# Designing a minibinder for S-adenosylmethionine decarboxylase

Target, the proenzyme from Nitrososphaerota: MIRGLGRHIIAEFHECDAKTLKDEQLIKNLLTEAANASKSHILSSFSVNFGGEGGVSAILIIQESHISIHTWPEHNYAAVDIFTCGEKTDPVAALEVIANTLKPRFVNTMEVKRGVLTELRTREAQFY

Starting binder, 63 residues: MVFGNLTIEFERGRFIVYGYDLQGRRHTLFSSRSRARAIKALASAMRQNYPDSLEELERRLFN

A model of the two together, with the target as the first chain:
């Protein structure tokens, strides 16, 4: 497969524990733990609690890109994005950490390669 | 072998790990009563999508 600049794991977590999904501080700490497990370097973080029985949205900016989560406690569901660059990062480790904490009964994953460079090389050759 | 849309599903007291081959056929990869073991199996399958041959291909593209 052709090398890209980064790996983007998109994950669906279903049948998670609603109490965990409501807990803003737990979710923010979880993303920090996931980033560390993936060998990513954390630059900043931001999170929002939507109040009452609402969910949490959180993002870490890492040197390698980002890790984010948005939770719907009323649906026992979390949407997770893990986007890492560089050869030494392990986004699968971040996913593993998140899944072990959220304790889902159903997980679906997709992975997208970002920054595929093959077309740029072809077009550069055409301009000579 | 490469499997897309790697999934964990809970069914009849067991966590089932599965994925889809290039022809869209579903393959069961692991089964356990343990969520933690199923998560580990999912992670292992995701890492196996990056074999030595993929590393070799990357070297050729950037030499």
């Amino acid at each position: 497969m052709i090398r890209g600049l980064g790996r983007h794991i998109i994950a669906e977590f279903h049948e998670c524990d609603a109490k965990t999904l409501k807990d803003e501080q737990l979710i923010k700490n979880l993303l920090t733990e996931a980033a560390n497990a993936s060998k990513s370097h954390i630059l900043s973080s931001f999170s929002v609690n939507f109040g009452g029985e609402g969910g949490v949205s959180a993002i870490l900016i890492i040197q390698e890109s980002h890790i984010s989560i948005h939770t719907w406690p009323e649906h026992n569901y979390a949407a997770v994005d893990i986007f890492t660059c560089g050869e030494k990062t392990d986004p699968v480790a971040a996913l593993e950490v998140i899944a072990n904490t959220l304790k889902p009964r159903f997980v679906n994953t997709m992975e997208v390669k970002r920054g595929v460079l093959t077309e740029l090389r072809t077009r550069e050759a055409q301009f000579y | 072998m490469v499997f897309g849309n790697l999934t964990i599903e809970f069914e009849r007291g067991r966590f089932i790990v599965y994925g889809y081959d290039l022809q869209g056929r579903r393959h069961t990869l692991f089964s356990s009563r343990s969520r933690a073991r199923a998560i580990k199996a999912l992670a292992s399958a995701m890492r196996q999508n990056y074999p030595d041959s993929l590393e070799e291909l990357e070297r050729r593209l950037f030499n």

The binder's first strand pairs with the target strand from Arg105 to Thr109. Its helix lays Ile39, Ala43, Met46 and Arg47 along the target helix spanning Val92 to Asn100. Every structure and binding change here is a computed prediction, not an observation.

Each variant carries replacements in the binder and is compared with the incumbent, the best design so far.

## H27Y

Would adopting H27Y improve predicted binding? Yes, and this variant becomes the incumbent. Neither histidine nor tyrosine at this third-strand position steadily touches the target. Binder Asn5 takes over Thr7's hydrogen bond to target Asn108, but any benefit appears indirect.

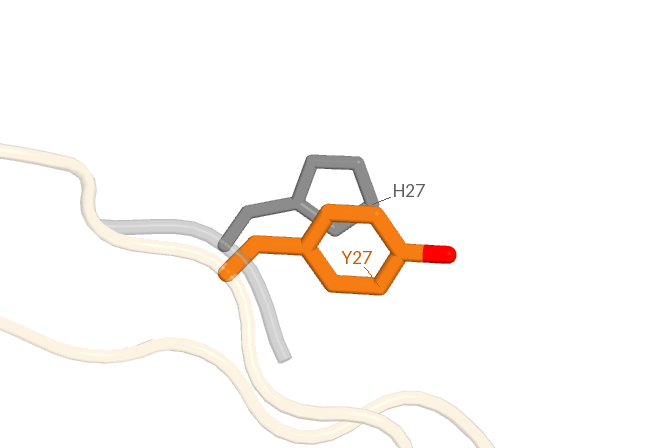
H27Y, with the old side chain gray and the new orange; target residues, blue in close-ups, are too distant to appear. Dashes in these pictures mark polar contacts in a single prediction; the description keeps to bonds found in a majority of the models.

## L54I

How does L54I alter the modelled interaction? It leaves it about the same, so the incumbent stays. Leucine, on the binder's helix, rests against target Ile2; the similarly hydrophobic isoleucine only grazes target Met1 and Ile2.

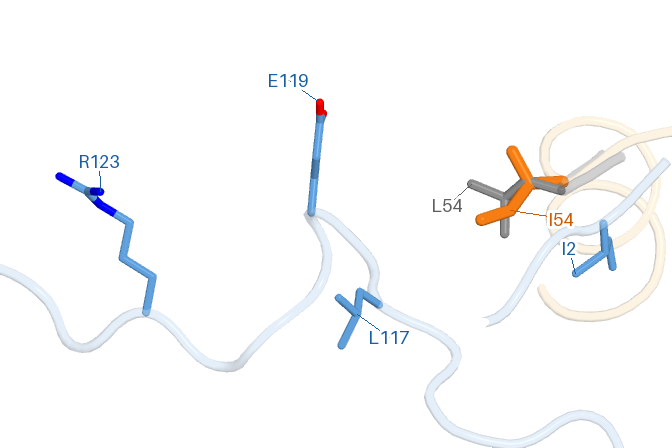
L54I beside target Ile2, Leu117, Glu119 and Arg123.

## G4S + F15G + L54A

True or false: this variant is predicted to bind less tightly than the incumbent? True. Binder Gly15 loses contact with target Arg105, Ala54 loses target Ile2, and the pose shifts. Ser4, like glycine, merely skims the target. Removing two large hydrophobic side chains plausibly costs packing, though neither is tested alone.

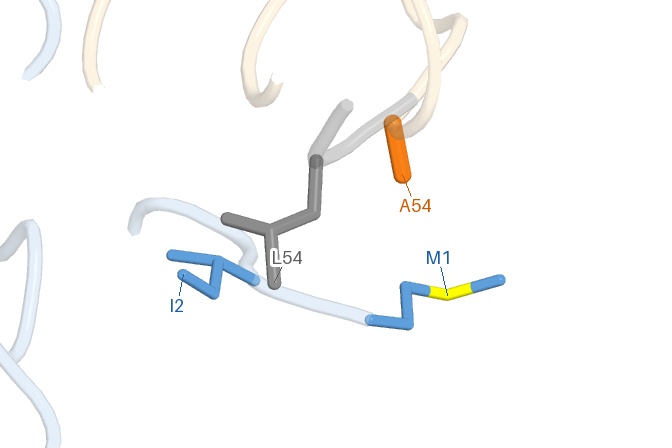
L54A near target Met1 and Ile2, with the old binder overlaid on the new pose.

## F10W + R35L + R47N

Would this variant improve on the incumbent? No, it is a large predicted setback. Binder Arg47 forms salt bridges with target Asp90 and Glu96; neutral asparagine loses both, despite hydrogen bonding to target Arg7. Binder Leu35 drops a hydrogen bond to target Pro104's backbone, and Trp10 loses target Phe106. The salt bridges are a likely, but not isolated, cause.

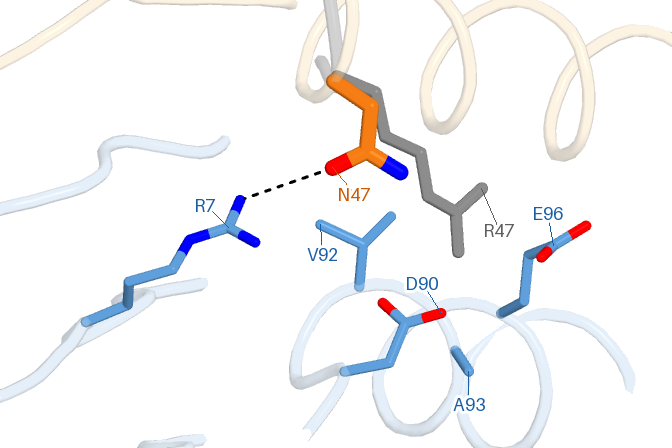
R47N among target Arg7, Asp90, Val92, Ala93 and Glu96.

## L6F + F15I + R47D

How do these replacements affect the computed interaction? They greatly diminish it. Binder Asp47 loses the salt bridges and brings negative charge toward an acidic patch, which probably repels it. Binder Ile15 loses target Arg105 and the pose shifts, although Phe6 keeps backbone pairing with target Thr109.

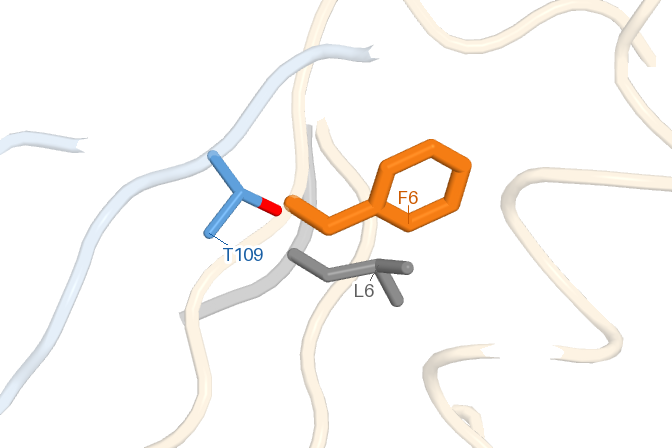
L6F beside target Thr109.

## D52Q

True or false: D52Q weakens predicted binding? False; it is roughly equal, and the incumbent stays. Binder Asp52, in the helix, only brushes target Ile2. Glutamine gains a hydrogen bond to target Lys113, but between backbones, requiring no particular side chain.

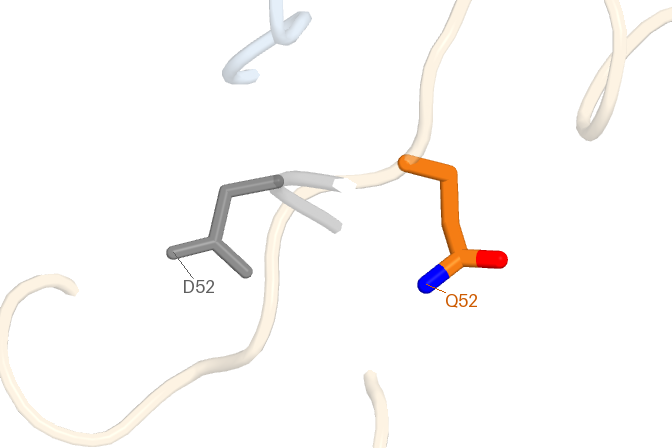
D52Q, with the old binder overlaid on the new pose and no target residue near enough to draw.

## D52S

Would D52S be a predicted improvement? No, a lateral change. The smaller serine makes the same backbone bond to target Lys113, and binder Glu55 gains a salt bridge with target Arg121. Extra contacts need not bring an advantage.

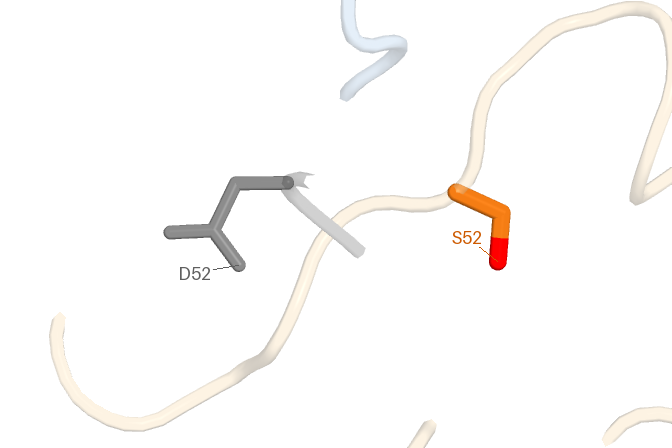
D52S, with the old binder overlaid on the new pose and no target residue within drawing range.

## I39P + R47F + L54M

What happens to the modelled interaction with these replacements? It is greatly diminished. The binder cannot be placed reliably, so its new contacts are unknown. Proline may distort the helix where binder Ile39 meets target Glu96, Ala99 and Asn100, and phenylalanine cannot form Arg47's salt bridges. Met54's share is unclear.

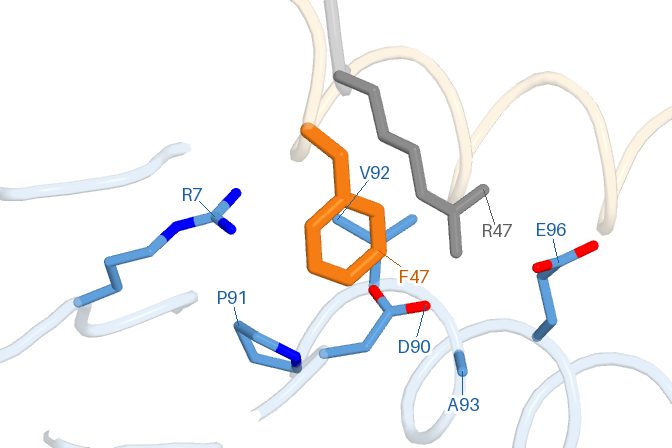
R47F overlaid on the earlier pose, near target Arg7, Asp90, Val92 and Glu96.

## R47W

True or false: R47W is predicted to bind less tightly? True, by a wide margin. Tryptophan keeps neither the salt bridges to target Asp90 and Glu96 nor the contact with Val92. This lone replacement isolates position 47, suggesting that bulk cannot substitute for arginine's long, positively charged side chain.

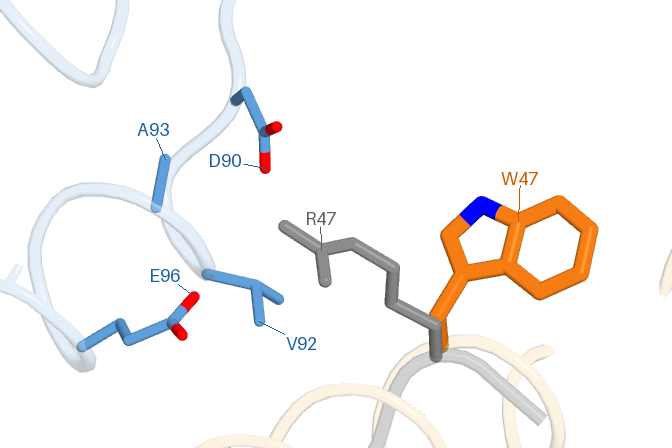
R47W beside target Asp90, Val92, Ala93 and Glu96.

## L6Q + I39V + E58T

Would switching to this variant help? No, it is a predicted setback. The shorter binder Val39 no longer reaches target Asn100, and Thr58 loses glutamate's salt bridge to target Arg123. Binder Gln6 preserves backbone bonds to target Thr109. Either loss could contribute, and new backbone bonds nearby evidently do not compensate.

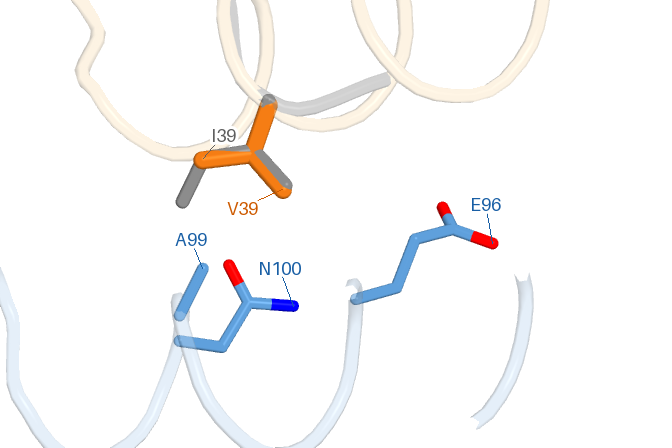
I39V facing target Glu96, Ala99 and Asn100.

## F62L

How does F62L change the computed interaction? It leaves it essentially unaltered, and is not kept. Neither side chain, near the binder's C-terminus, makes lasting target contact.

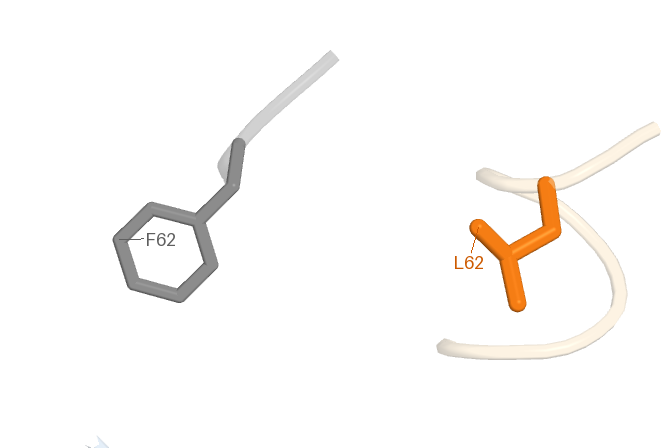
F62L, with the old binder overlaid on the new pose and no target residue close enough to show.

## I8M + E9K + D52V

True or false: this variant has weaker predicted binding? False; it roughly matches the incumbent, which stays. Binder Met8 retains target Val107 and adds Pro104. Binder Lys9 lies against target Phe106 as glutamate does, suggesting that charge matters little there. Binder Val52 repeats the backbone bond to target Lys113.

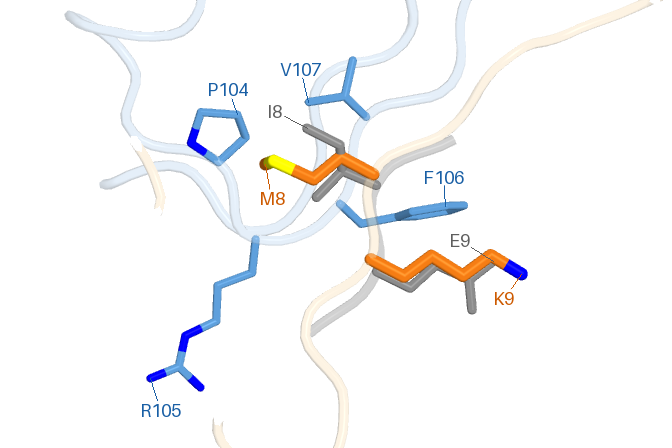
I8M + E9K along target Pro104, Arg105, Phe106 and Val107.

## P51I + L54I + E55A

Would this variant improve predicted binding? Yes, and it becomes the incumbent. Binder position 54 moves from target Ile2 to Arg3, while Ile51 and Ala55 shed their predecessors' faint contacts. Binder Leu22, Tyr50 and Ser53 gain contacts with target Tyr128, Arg7 and Lys113, respectively. Removing proline and adding helix-friendly alanine may reseat the helix. L54I alone is neutral, so the gain probably needs at least one of its companions.

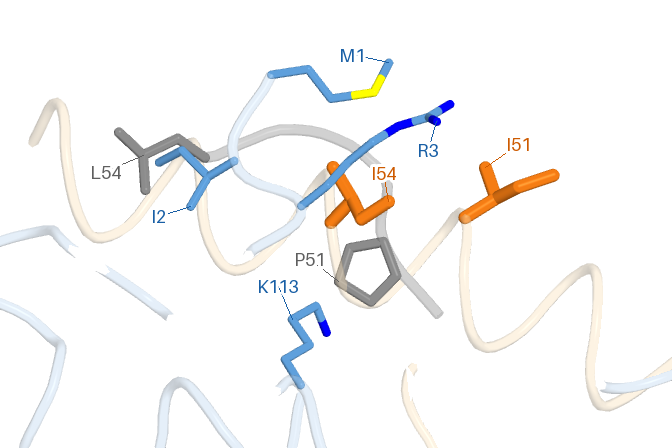
P51I + L54I near target Met1, Ile2, Arg3 and Lys113, with the old binder overlaid on the new pose.

## E56Q

How does E56Q affect the modelled interaction? It makes little difference, so Glu56 stays. Glutamine loses glutamate's contact with target Tyr128. Binder Arg60 also releases that tyrosine, and Leu57 releases target Ala125, suggesting that these contacts contribute little.

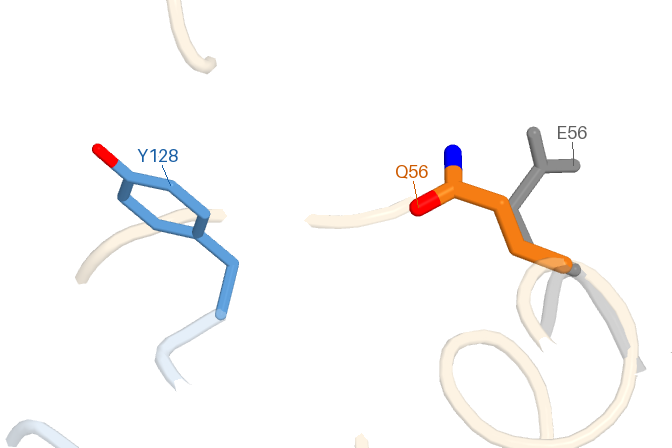
E56Q beside target Tyr128.

## L6I + E56Q + F62Y

True or false: this variant is expected to bind less tightly? False; binding is about equal, and the incumbent stays. Binder Ile6 keeps the backbone bonds to target Thr109, Gln56 again loses target Tyr128, and Tyr62, like phenylalanine, has no stable contact.

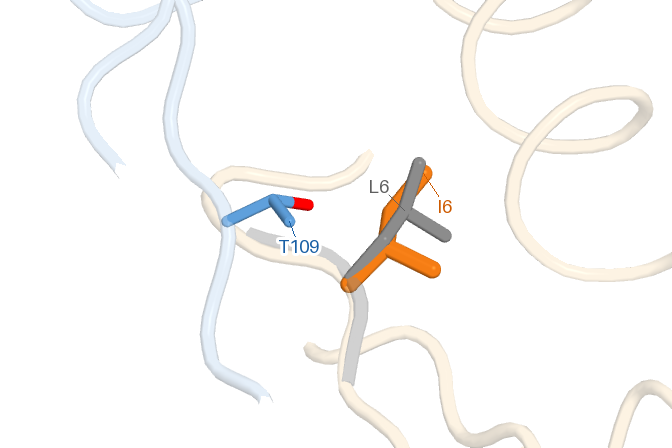
L6I beside target Thr109.

## G4Y + R35E + I54W

Would adopting this variant strengthen predicted binding? No, it is a setback. Binder Tyr4 gains packing against target Met110, and Trp54 spreads across target Ile2, Arg3, Gly4 and Lys113. Binder Glu35 removes a like-charge pairing with target Arg105 but loses the hydrogen bond to Pro104's backbone. That loss, or crowding by the rings, may outweigh the additions.

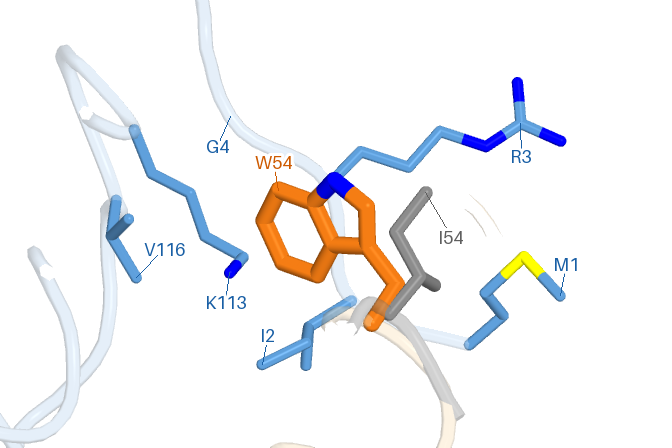
I54W among target Met1, Ile2, Arg3, Gly4, Lys113 and Val116.

## The resulting design

The best design carries H27Y + P51I + L54I + E55A. It is predicted to bind far better than the starting binder, with a confidently modelled interface.

Its sequence: MVFGNLTIEFERGRFIVYGYDLQGRRYTLFSSRSRARAIKALASAMRQNYIDSIAELERRLFN

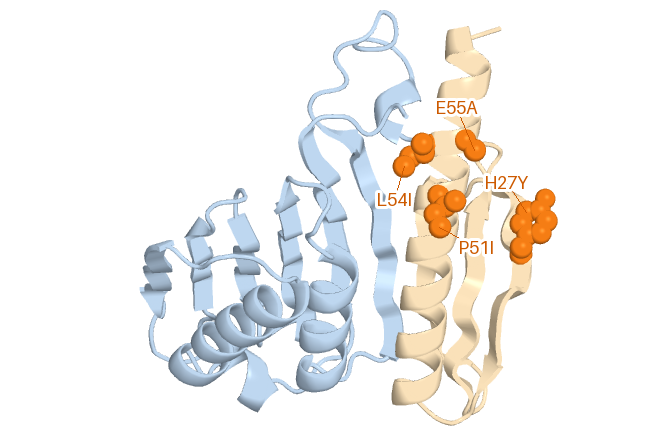
The whole complex, with the target pale blue, the binder pale orange and side chains differing from the start as orange spheres.

## What this target wants

The predictions most clearly favor binder Arg47, bridging target Asp90 and Glu96: every variant replacing it fares far worse. They also favor keeping the helix's hydrophobic face, with Ile39 and Met46 against the target helix, and backbone pairing from binder positions 6 and 8 to target Thr109 and Val107.

Binder Phe15 and Arg35, beside target Lys103 to Arg105, look worth retaining, though they are only changed in combinations. Tyr27 helps, apparently indirectly, and Ile51, Ile54 and Ala55 help as a set. Positions 52, 56 and 62 tolerate the replacements tried.

The predictions argue against neutral or acidic residues at 47 and, more tentatively, against proline or valine at 39 and very small or very bulky side chains at 54.